This site posed the problem of covering exposed aromatic rings, many of them on loops, while accommodating the charged and polar groups scattered among them. The target was a prolyl 4-hydroxylase alpha subunit Fe(2+) 2OG dioxygenase domain-containing protein from Gammaproteobacteria, and the binder was a 76-residue helical miniprotein. All structures and binding changes here came from computational prediction, with none measured.

Target sequence: MDSIVHDYLTQAGRKVVVIDNAVPTEIGNDLYEYMQYFGQWNFDFDEDEDSDGVPFIHCFDNELIRQSSLWDLLKKPLRQHFGEAYVPYDCSVNHLRFGDNPVAHRDTYDPTKKDVTLLLYLNPSWHLNFAGETVYFDEQGEIELAVLPKFRRLGMHEGYINHAARAPSSLFKSSRYTLAIKATPEIAYYQERIHKDDKEDKAIELREAVLAERLFGHPEQTSIANKRSYA

Starting binder: MEELFKQYKDAEEEHLQAARRWKGAFGLWKSLIEQGAPEEEIKEAKEEVDKTKAEFYEAEKEFKKASKKLLEGYAS

Predicted structure:
């Protein structure tokens, strides 16, 4: 099935690209099944911190995602529409339910960075009345774009754009899953990595490696991430 | 397999709801402080924060246990 591309330029001149049918149906189905069986949900809340993000996330090892067949698929439209080679630096699945309250934020607060966030929506059969849109705000806090989380839809947005993932409505009684990959230009990534101590743990659970191999096409894929960030 | 999946989904739901109760209790406690509510109301709200926090960690433990059982069942 052919992909369908919708380009949007925000009032501030920043790009959002929405691609329907961005991955094969089998890939979408495998990712959804993976989250249903192997979701390791971490509650991202700390009483001592301002925790405004999605309340539950499943983190992936960035290196395993970078080496995956999934990334081979996703990096192509990213380069085509944003003009650079990118590498992922923050990979997770967001878990939202009716009643959750994720708030507006930017993925980077430095307007000069060329970071792009990829959102791949994983839920089969998404009805209009389930809501759960990704909403993009202008500089006055008014909504200028809303994207329904349709199955196998890829949303790509510049990291500085103010946005929020809305919770599903009460008509949707289950979990909304969105794969979220934050990516940065490869050149910037290598410059930062050269100057950092890289003691990343590469351990892989055997059981998840078997399923991850099917989903990502690499024998060393893992769903378990050791790295937690404070928001 | 179906039984393990149901147990996992039930524990997942309890985990999610416990988290929401804790976060909600925390938000109410902070709001009462900002409003200058009576000291007794603030104290009762803080007790609810502590109670829901403890309930959350128990639900998280049960979720992780159910997840492990499902993973072990799937691998066999």
């Amino acid at each position: 099935m052919d992909s369908i591309v919708h380009d949007y330029l925000t009032q501030a001149g920043r790009k959002v690209v929405v691609i329907d049918n961005a991955v094969p149906t089998e890939i979408g189905n495998d990712l959804y099944e993976y989250m249903q069986y192997f979701g390791q949900w971490n509650f991202d809340f700390d009483e001592d911190e301002d925790s405004d993000g999605v309340p539950f996330i499943h983190c992936f090892d960035n290196e395993l995602i970078r080496q995956s067949s999934l990334w081979d698929l996703l990096k192509k439209p990213l380069r085509q529409h944003f003009g650079e080679a990118y590498v992922p630096y923050d990979c997770s699945v967001n878990h939202l339910r009716f009643g959750d309250n994720p708030v507006a934020h930017r993925d980077t607060y430095d307007p000069t960075k060329k970071d792009v966030t990829l959102l791949l929506y994983l839920n089969p059969s998404w009805h209009l009345n389930f809501a759960g849109e990704t909403v993009y705000f202008d500089e006055q806090g008014e909504i200028e774009l809303a994207v329904l989380p349709k199955f196998r839809r890829l949303g790509m947005h510049e990291g500085y754009i103010n946005h929020a993932a809305r919770a599903p409505s009460s008509l949707f009684k289950s979990s909304r899953y969105t794969l979220a990959i934050k990516a940065t230009p490869e050149i910037a990534y290598y410059q930062e990595r050269i100057h950092k101590d890289d003691k990343e743990d590469k351990a892989i659970e055997l059981r998840e490696a078997v399923l991850a191999e099917r989903l990502f096409g690499h024998p060393e894929q893992t769903s378990i991430a050791n790295k937690r960030s404070y928001a | 397999m179906e039984e393990l999946f149901k147990q996992y989904k039930d524990a997942e739901e309890e985990h999610l709801q416990a988290a929401r109760r804790w976060k909600g209790a925390f938000g109410l406690w902070k709001s009462l402080i900002e409003q200058g509510a009576p000291e007794e109301e603030i104290k009762e709200a803080k007790e609810e924060v502590d109670k829901t926090k403890a309930e959350f960690y128990e639900a998280e433990k049960e979720f992780k246990k159910a997840s492990k059982k499902l993973l072990e069942g799937y691998a066999s």

The binder's first helix ran past the target's Tyr37, Trp41, Phe43, Phe45 and Phe56, while its second reached Phe38, Gln40 and Glu47. Each mutant was built on and compared with the template, meaning the best design up to that point.

F63L decreased predicted affinity. The binder's Phe63, on helix 2, had rested against the target's Trp41, and with leucine no reliable complex emerged. Leucine is still hydrophobic, but it probably offered the indole less surface than a flat ring did.

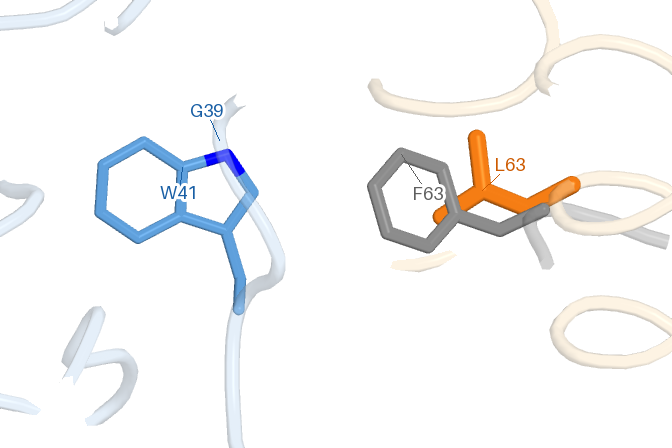
F63L near the target's Gly39 and Trp41, with the old side chain gray, the new one orange and target residues blue. Each close-up shows one of several predicted models, with close polar atoms joined by dashes; the description keeps to bonds found in a majority of the models.

K9E+H15F was predicted to diminish binding greatly. On helix 1, Lys9 had only grazed the target's Gln36 and Tyr177, while His15 lay against its Phe56. The mutant could not be placed with confidence, and the charge reversal and the larger ring could not be judged separately.

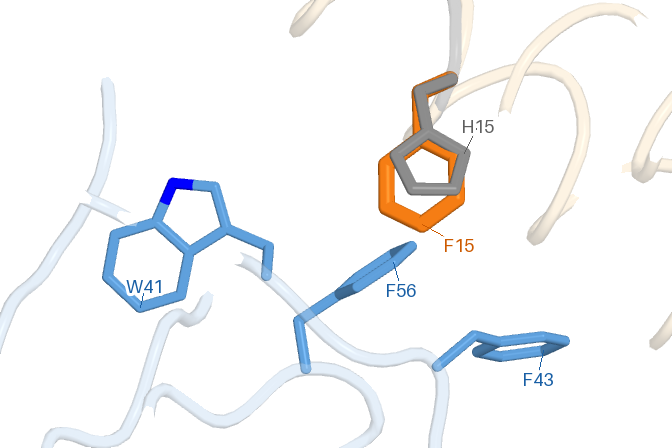
H15F, laid onto the earlier design's pose, with the target's Trp41, Phe43 and Phe56.

With F5L+E12R, predicted affinity fell. The binder's Phe5 had leaned on the target's Tyr37, and its Glu12 had both packed against and hydrogen-bonded to the target's Trp41. Arginine cannot accept a hydrogen bond from an indole, and leucine has no ring to offer, but the uncertain pose left both explanations open.

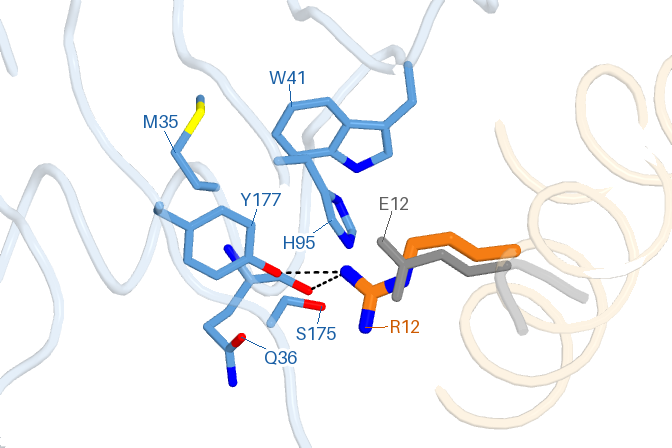
E12R among the target's Gln36, Trp41, His95 and Tyr177.

K23I+Y74N was predicted to be damaging and gave no dependable binding geometry. The binder's Lys23 had lain across the target's Phe43 and Phe45, and its Tyr74 against Phe38. Lysine's long methylene chain can cover rings, so both replacements may have shortened useful nonpolar contacts.

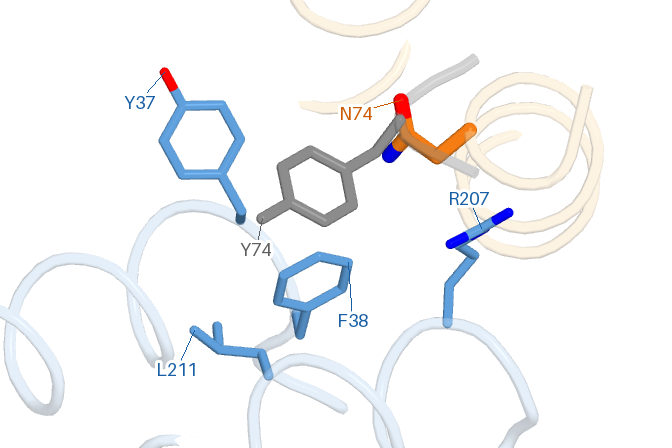
Y74N beside the target's Tyr37, Phe38, Arg207 and Leu211.

L16I+V49R increased predicted affinity sharply and became the template. On helix 2, Val49 had hardly reached the target's Glu47, whereas arginine formed a salt bridge with it. On helix 1, Ile16 kept leucine's contact with the target's Phe56 but gave up His95 and Arg97. The binder's Lys23 also gained a salt bridge to the target's Asp52. Better charge pairing with this acidic loop was a plausible cause, though neither replacement was tested alone.

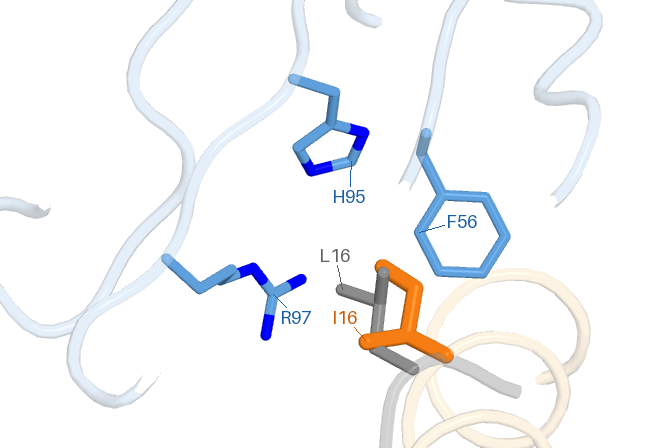
L16I with the target's Phe56, His95 and Arg97.

A large drop in predicted affinity followed E13I+L71D. The binder's Glu13 had paired with the target's Arg97, and its Leu71 had covered Phe38. Isoleucine could not keep the ion pair, and aspartate put a charge where a hydrophobic contact had been. Either might explain why no trustworthy pose was found.

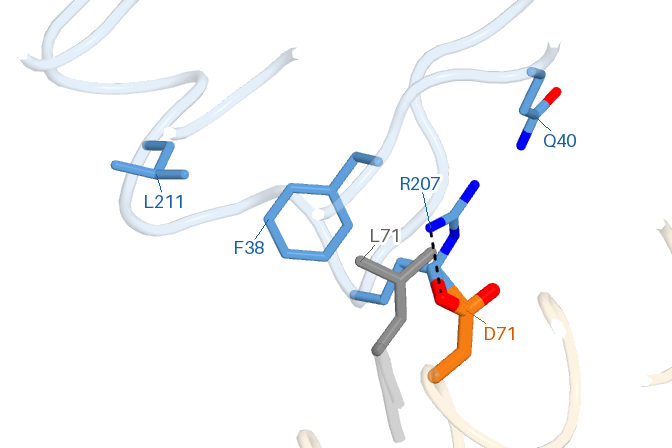
L71D near the target's Phe38, Gln40, Arg207 and Leu211.

R49Y+Y74M was predicted to diminish binding severely. The binder's Tyr49 packed against and hydrogen-bonded to the target's Glu47, but the salt bridge was gone, as was the hydrogen bond from binder Trp22 to that glutamate. Met74 touched the target's Tyr37 as well as Phe38. Weaker coordination of Glu47 seemed a reasonable explanation, although the methionine could have contributed.

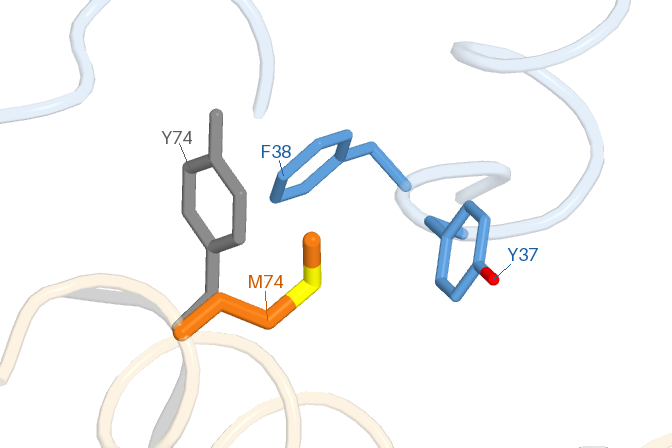
Y74M with the target's Tyr37 and Phe38, the old binder laid onto the new pose.

K23E+F26K lowered predicted affinity. The binder's Glu23 hydrogen-bonded to the target's Ser51, giving up lysine's contacts with Phe43, Phe45 and Asp52. Lys26 merely brushed the loop where phenylalanine had packed against target Phe45 and Glu47, and binder Trp22 lost its Phe43 contact and its bond to Glu47. The pair apparently uncovered the rings while bringing negative charge to an already acidic loop.

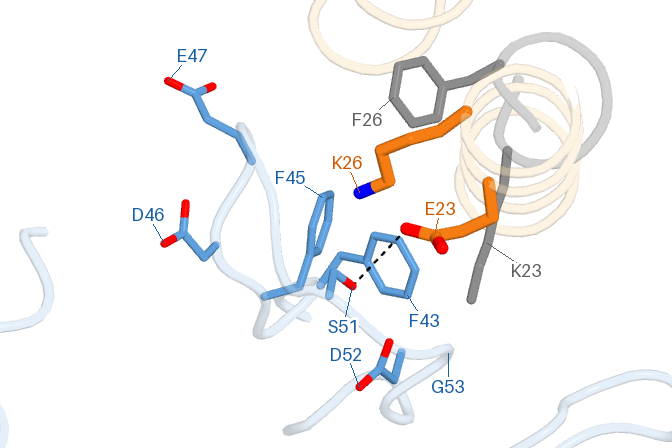
K23E+F26K facing the target's Phe43, Phe45, Glu47, Ser51 and Asp52.

For K53Y, predicted affinity decreased. Lys53, on helix 2, had formed a salt bridge with the target's Glu47, whereas tyrosine made no lasting contact. The binder's Trp22 and Arg49 also lost their bonds to Glu47, suggesting that the three side chains held this carboxylate cooperatively.

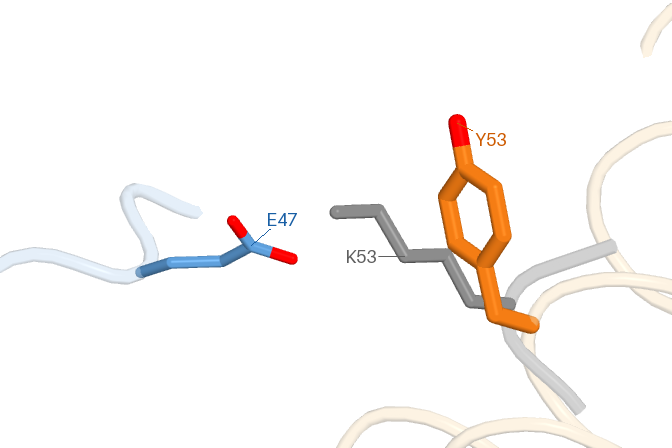
K53Y beside the target's Glu47.

F5Y+R20L was predicted to be tolerated, with essentially no change, so the template stayed. The binder's Tyr5 preserved the ring contact with the target's Tyr37. Arg20 had hydrogen-bonded to the target's Phe98 backbone and paired with Asp100, while leucine only packed against Asp100. Binder Ile16 gained contact with Arg97, and binder Lys23 lost its bridge to Asp52. New packing or the tyrosine may have offset the missing polar bonds.

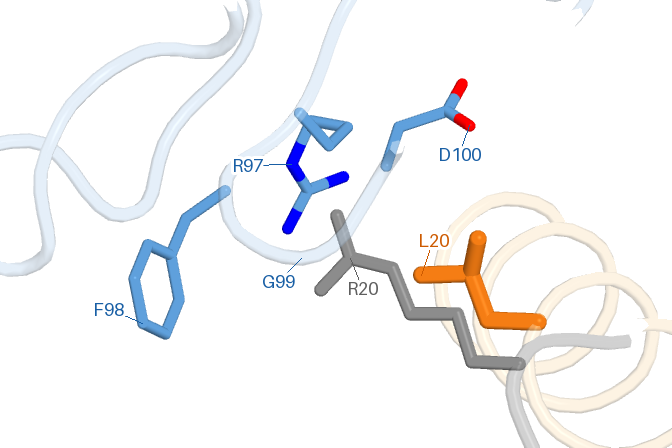
R20L alongside the target's Arg97, Phe98, Gly99 and Asp100.

A19Y+F63N was predicted to weaken binding. The binder's Tyr19 added the target's Pro55 to alanine's contacts with Phe43 and Phe56, and binder Lys64 picked up Gln40. However, Asn63 scarcely reached the target's Trp41, and binder Lys23 and Phe26 both left Phe45. Losing the ring at 63 fitted the F63L result, and the bulky tyrosine may also have disturbed its neighbors.

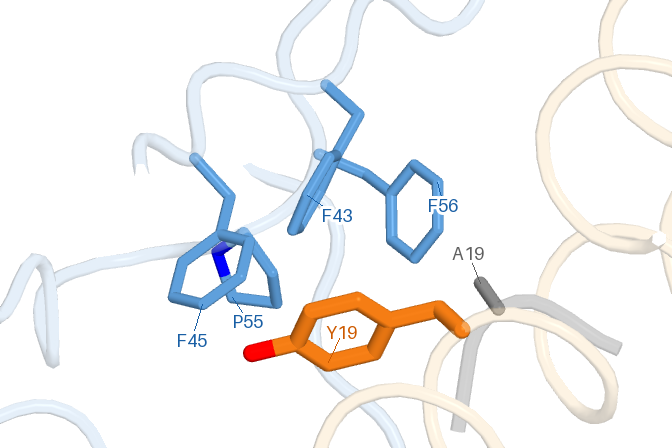
A19Y among the target's Phe43, Phe45, Pro55 and Phe56.

K64R boosted predicted affinity and was carried into the template. Lys64, on helix 2, had no steady partner, but arginine hydrogen-bonded to the target's Gln40, Asn42 and Trp41 backbone. Since the charge was unchanged, the gain probably came from the guanidinium's reach and its ability to donate several hydrogen bonds at once.

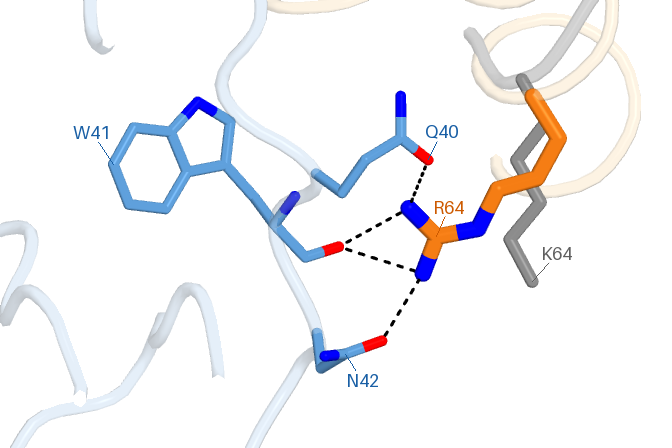
K64R with the target's Gln40, Trp41 and Asn42.

Predicted affinity dropped steeply with A19Q. Like alanine, the binder's Gln19 touched the target's Phe43 and Phe56. Nearby, binder Lys23 traded its Asp52 salt bridge for a backbone hydrogen bond, and Arg20 gained contact with target Gly99. These shifts hardly explained so large a loss. Together with the tyrosine mutant, the result suggested that the space between the rings suited a small, nonpolar group.

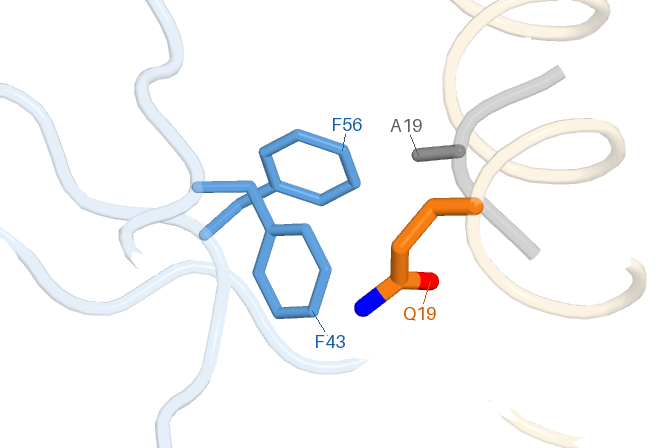
A19Q next to the target's Phe43 and Phe56.

R64H was predicted to reduce binding. The binder's His64 only rested against the target's Gln40, losing arginine's hydrogen bonds to it, Asn42 and the Trp41 backbone. Like lysine, the shorter imidazole apparently could not span these acceptors.

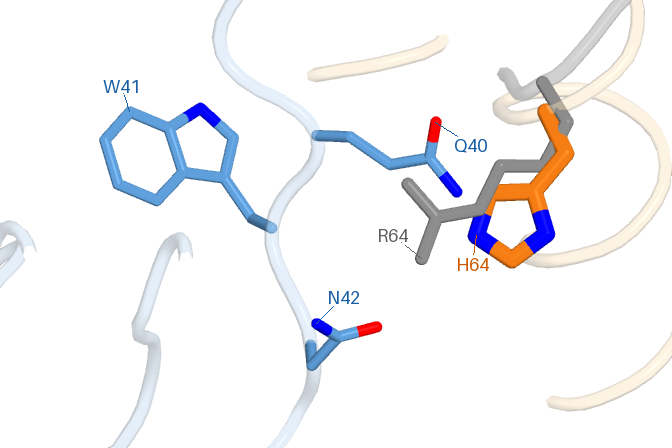
R64H facing the target's Gln40, Trp41 and Asn42.

W22Y left predicted affinity about level and was not kept. The binder's Tyr22 reproduced tryptophan's packing against the target's Phe43, Phe45 and Glu47, along with the hydrogen bond to Glu47. An aromatic ring bearing a donor seemed sufficient. Distant new contacts, from binder Lys9 to the Gln36 backbone and binder Tyr74 to Leu211, brought no net benefit.

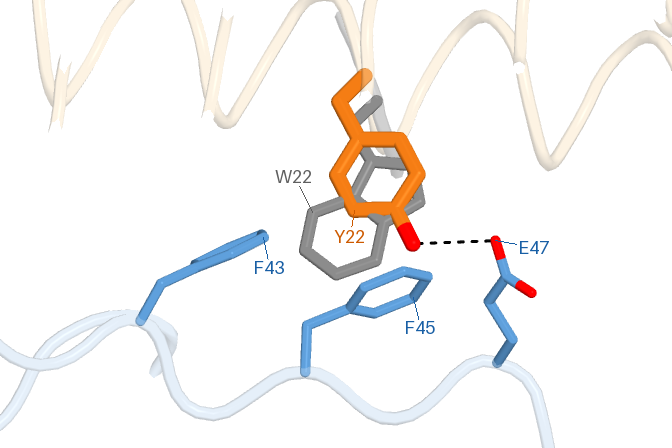
W22Y with the target's Phe43, Phe45 and Glu47.

R20Q diminished predicted binding. The binder's Gln20 hydrogen-bonded to the target's Asp100 but lost the ion pair and the bond to the Phe98 backbone. Extra packing by binder Ile16 on target His95 and Arg97, and by binder Lys23 on Asp52, evidently did not compensate.

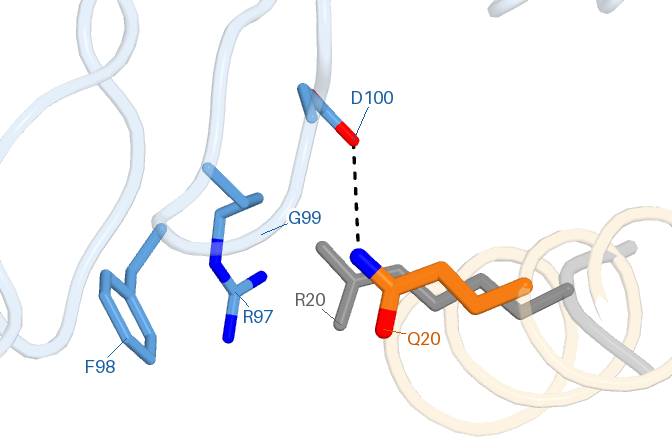
R20Q near the target's Arg97, Phe98, Gly99 and Asp100.

R20T was predicted to be damaging. The binder's Thr20 made no stable target contact, probably being too short, though Ile16 again met the target's Arg97. Arginine thus outperformed both neutral polar residues, but the tolerated leucine-containing mutant cautioned against calling its charge essential.

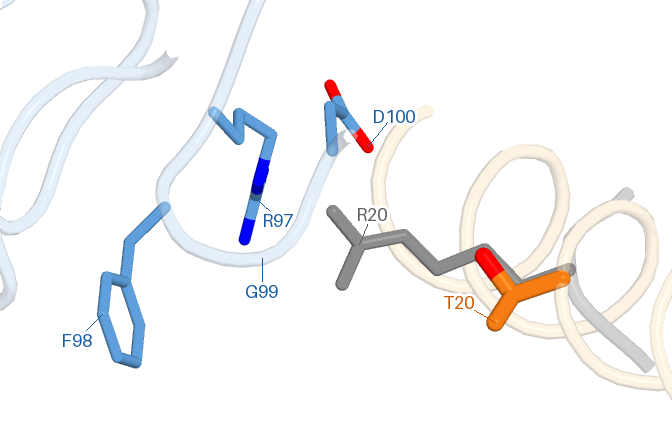
R20T opposite the target's Arg97, Phe98, Gly99 and Asp100.

E12Q+L70V was predicted to be advantageous and became the template. The binder's Gln12 still packed against the target's Trp41 but no longer hydrogen-bonded to it, and binder Tyr8 gained such a bond. On helix 2, Val70 touched the target's Phe38 where leucine had touched Tyr37. Binder Phe5 also reached Phe38, and Lys9 bonded to the Gln36 backbone. This end of the interface seemed to have settled into a better fit, although neither replacement could be credited alone.

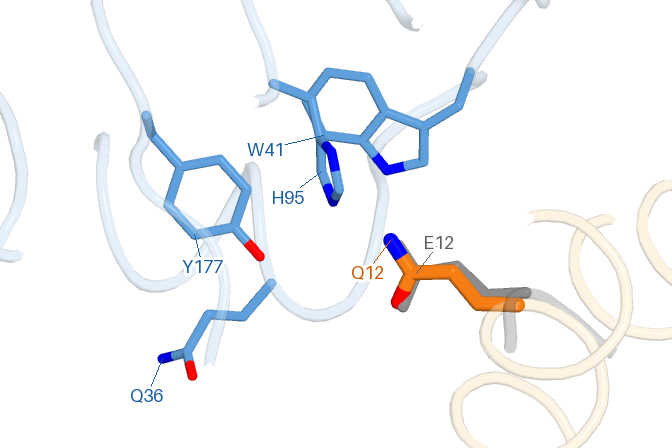
E12Q among the target's Gln36, Trp41, His95 and Tyr177.

The best design overall carried E12Q+L16I+V49R+K64R+L70V. It had a confidently modelled interface and much higher predicted affinity than the start.

Final binder: MEELFKQYKDAQEEHIQAARRWKGAFGLWKSLIEQGAPEEEIKEAKEERDKTKAEFYEAEKEFRKASKKVLEGYAS

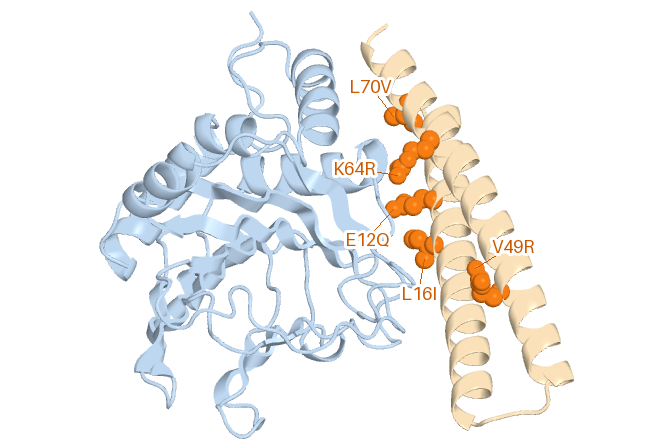
The whole final complex, with the target pale blue, the binder pale orange and side chains that differ from the start as orange spheres.

Overall, the predictions favored nonpolar cover for the target's rings. Binder Phe5 or Tyr5 met Tyr37, while Val70, Leu71 and Tyr74 gathered around Phe38, and Phe63 and Gln12 lay against Trp41. The target's Phe43, Phe45 and Phe56 were covered by binder His15, Ile16, a small Ala19, Trp22 or Tyr22, the chain of Lys23, and Phe26.

Around those rings, the predictions favored long, charged side chains. Binder Arg49 and Lys53 paired with the target's Glu47, Lys23 with Asp52, Lys30 with Asp50, Arg20 with Asp100, and Glu13 with Arg97. Binder Arg64 supplied hydrogen bonds to the target's Trp41 backbone and Asn42.

The clearest things to avoid, judging by single replacements, were glutamine at binder position 19, glutamine or threonine at 20, tyrosine at 53, leucine at 63 and histidine at 64. Paired replacements argued less directly against bulk at 19, acids at 23 or 71, and losing the charge at 13 or 49.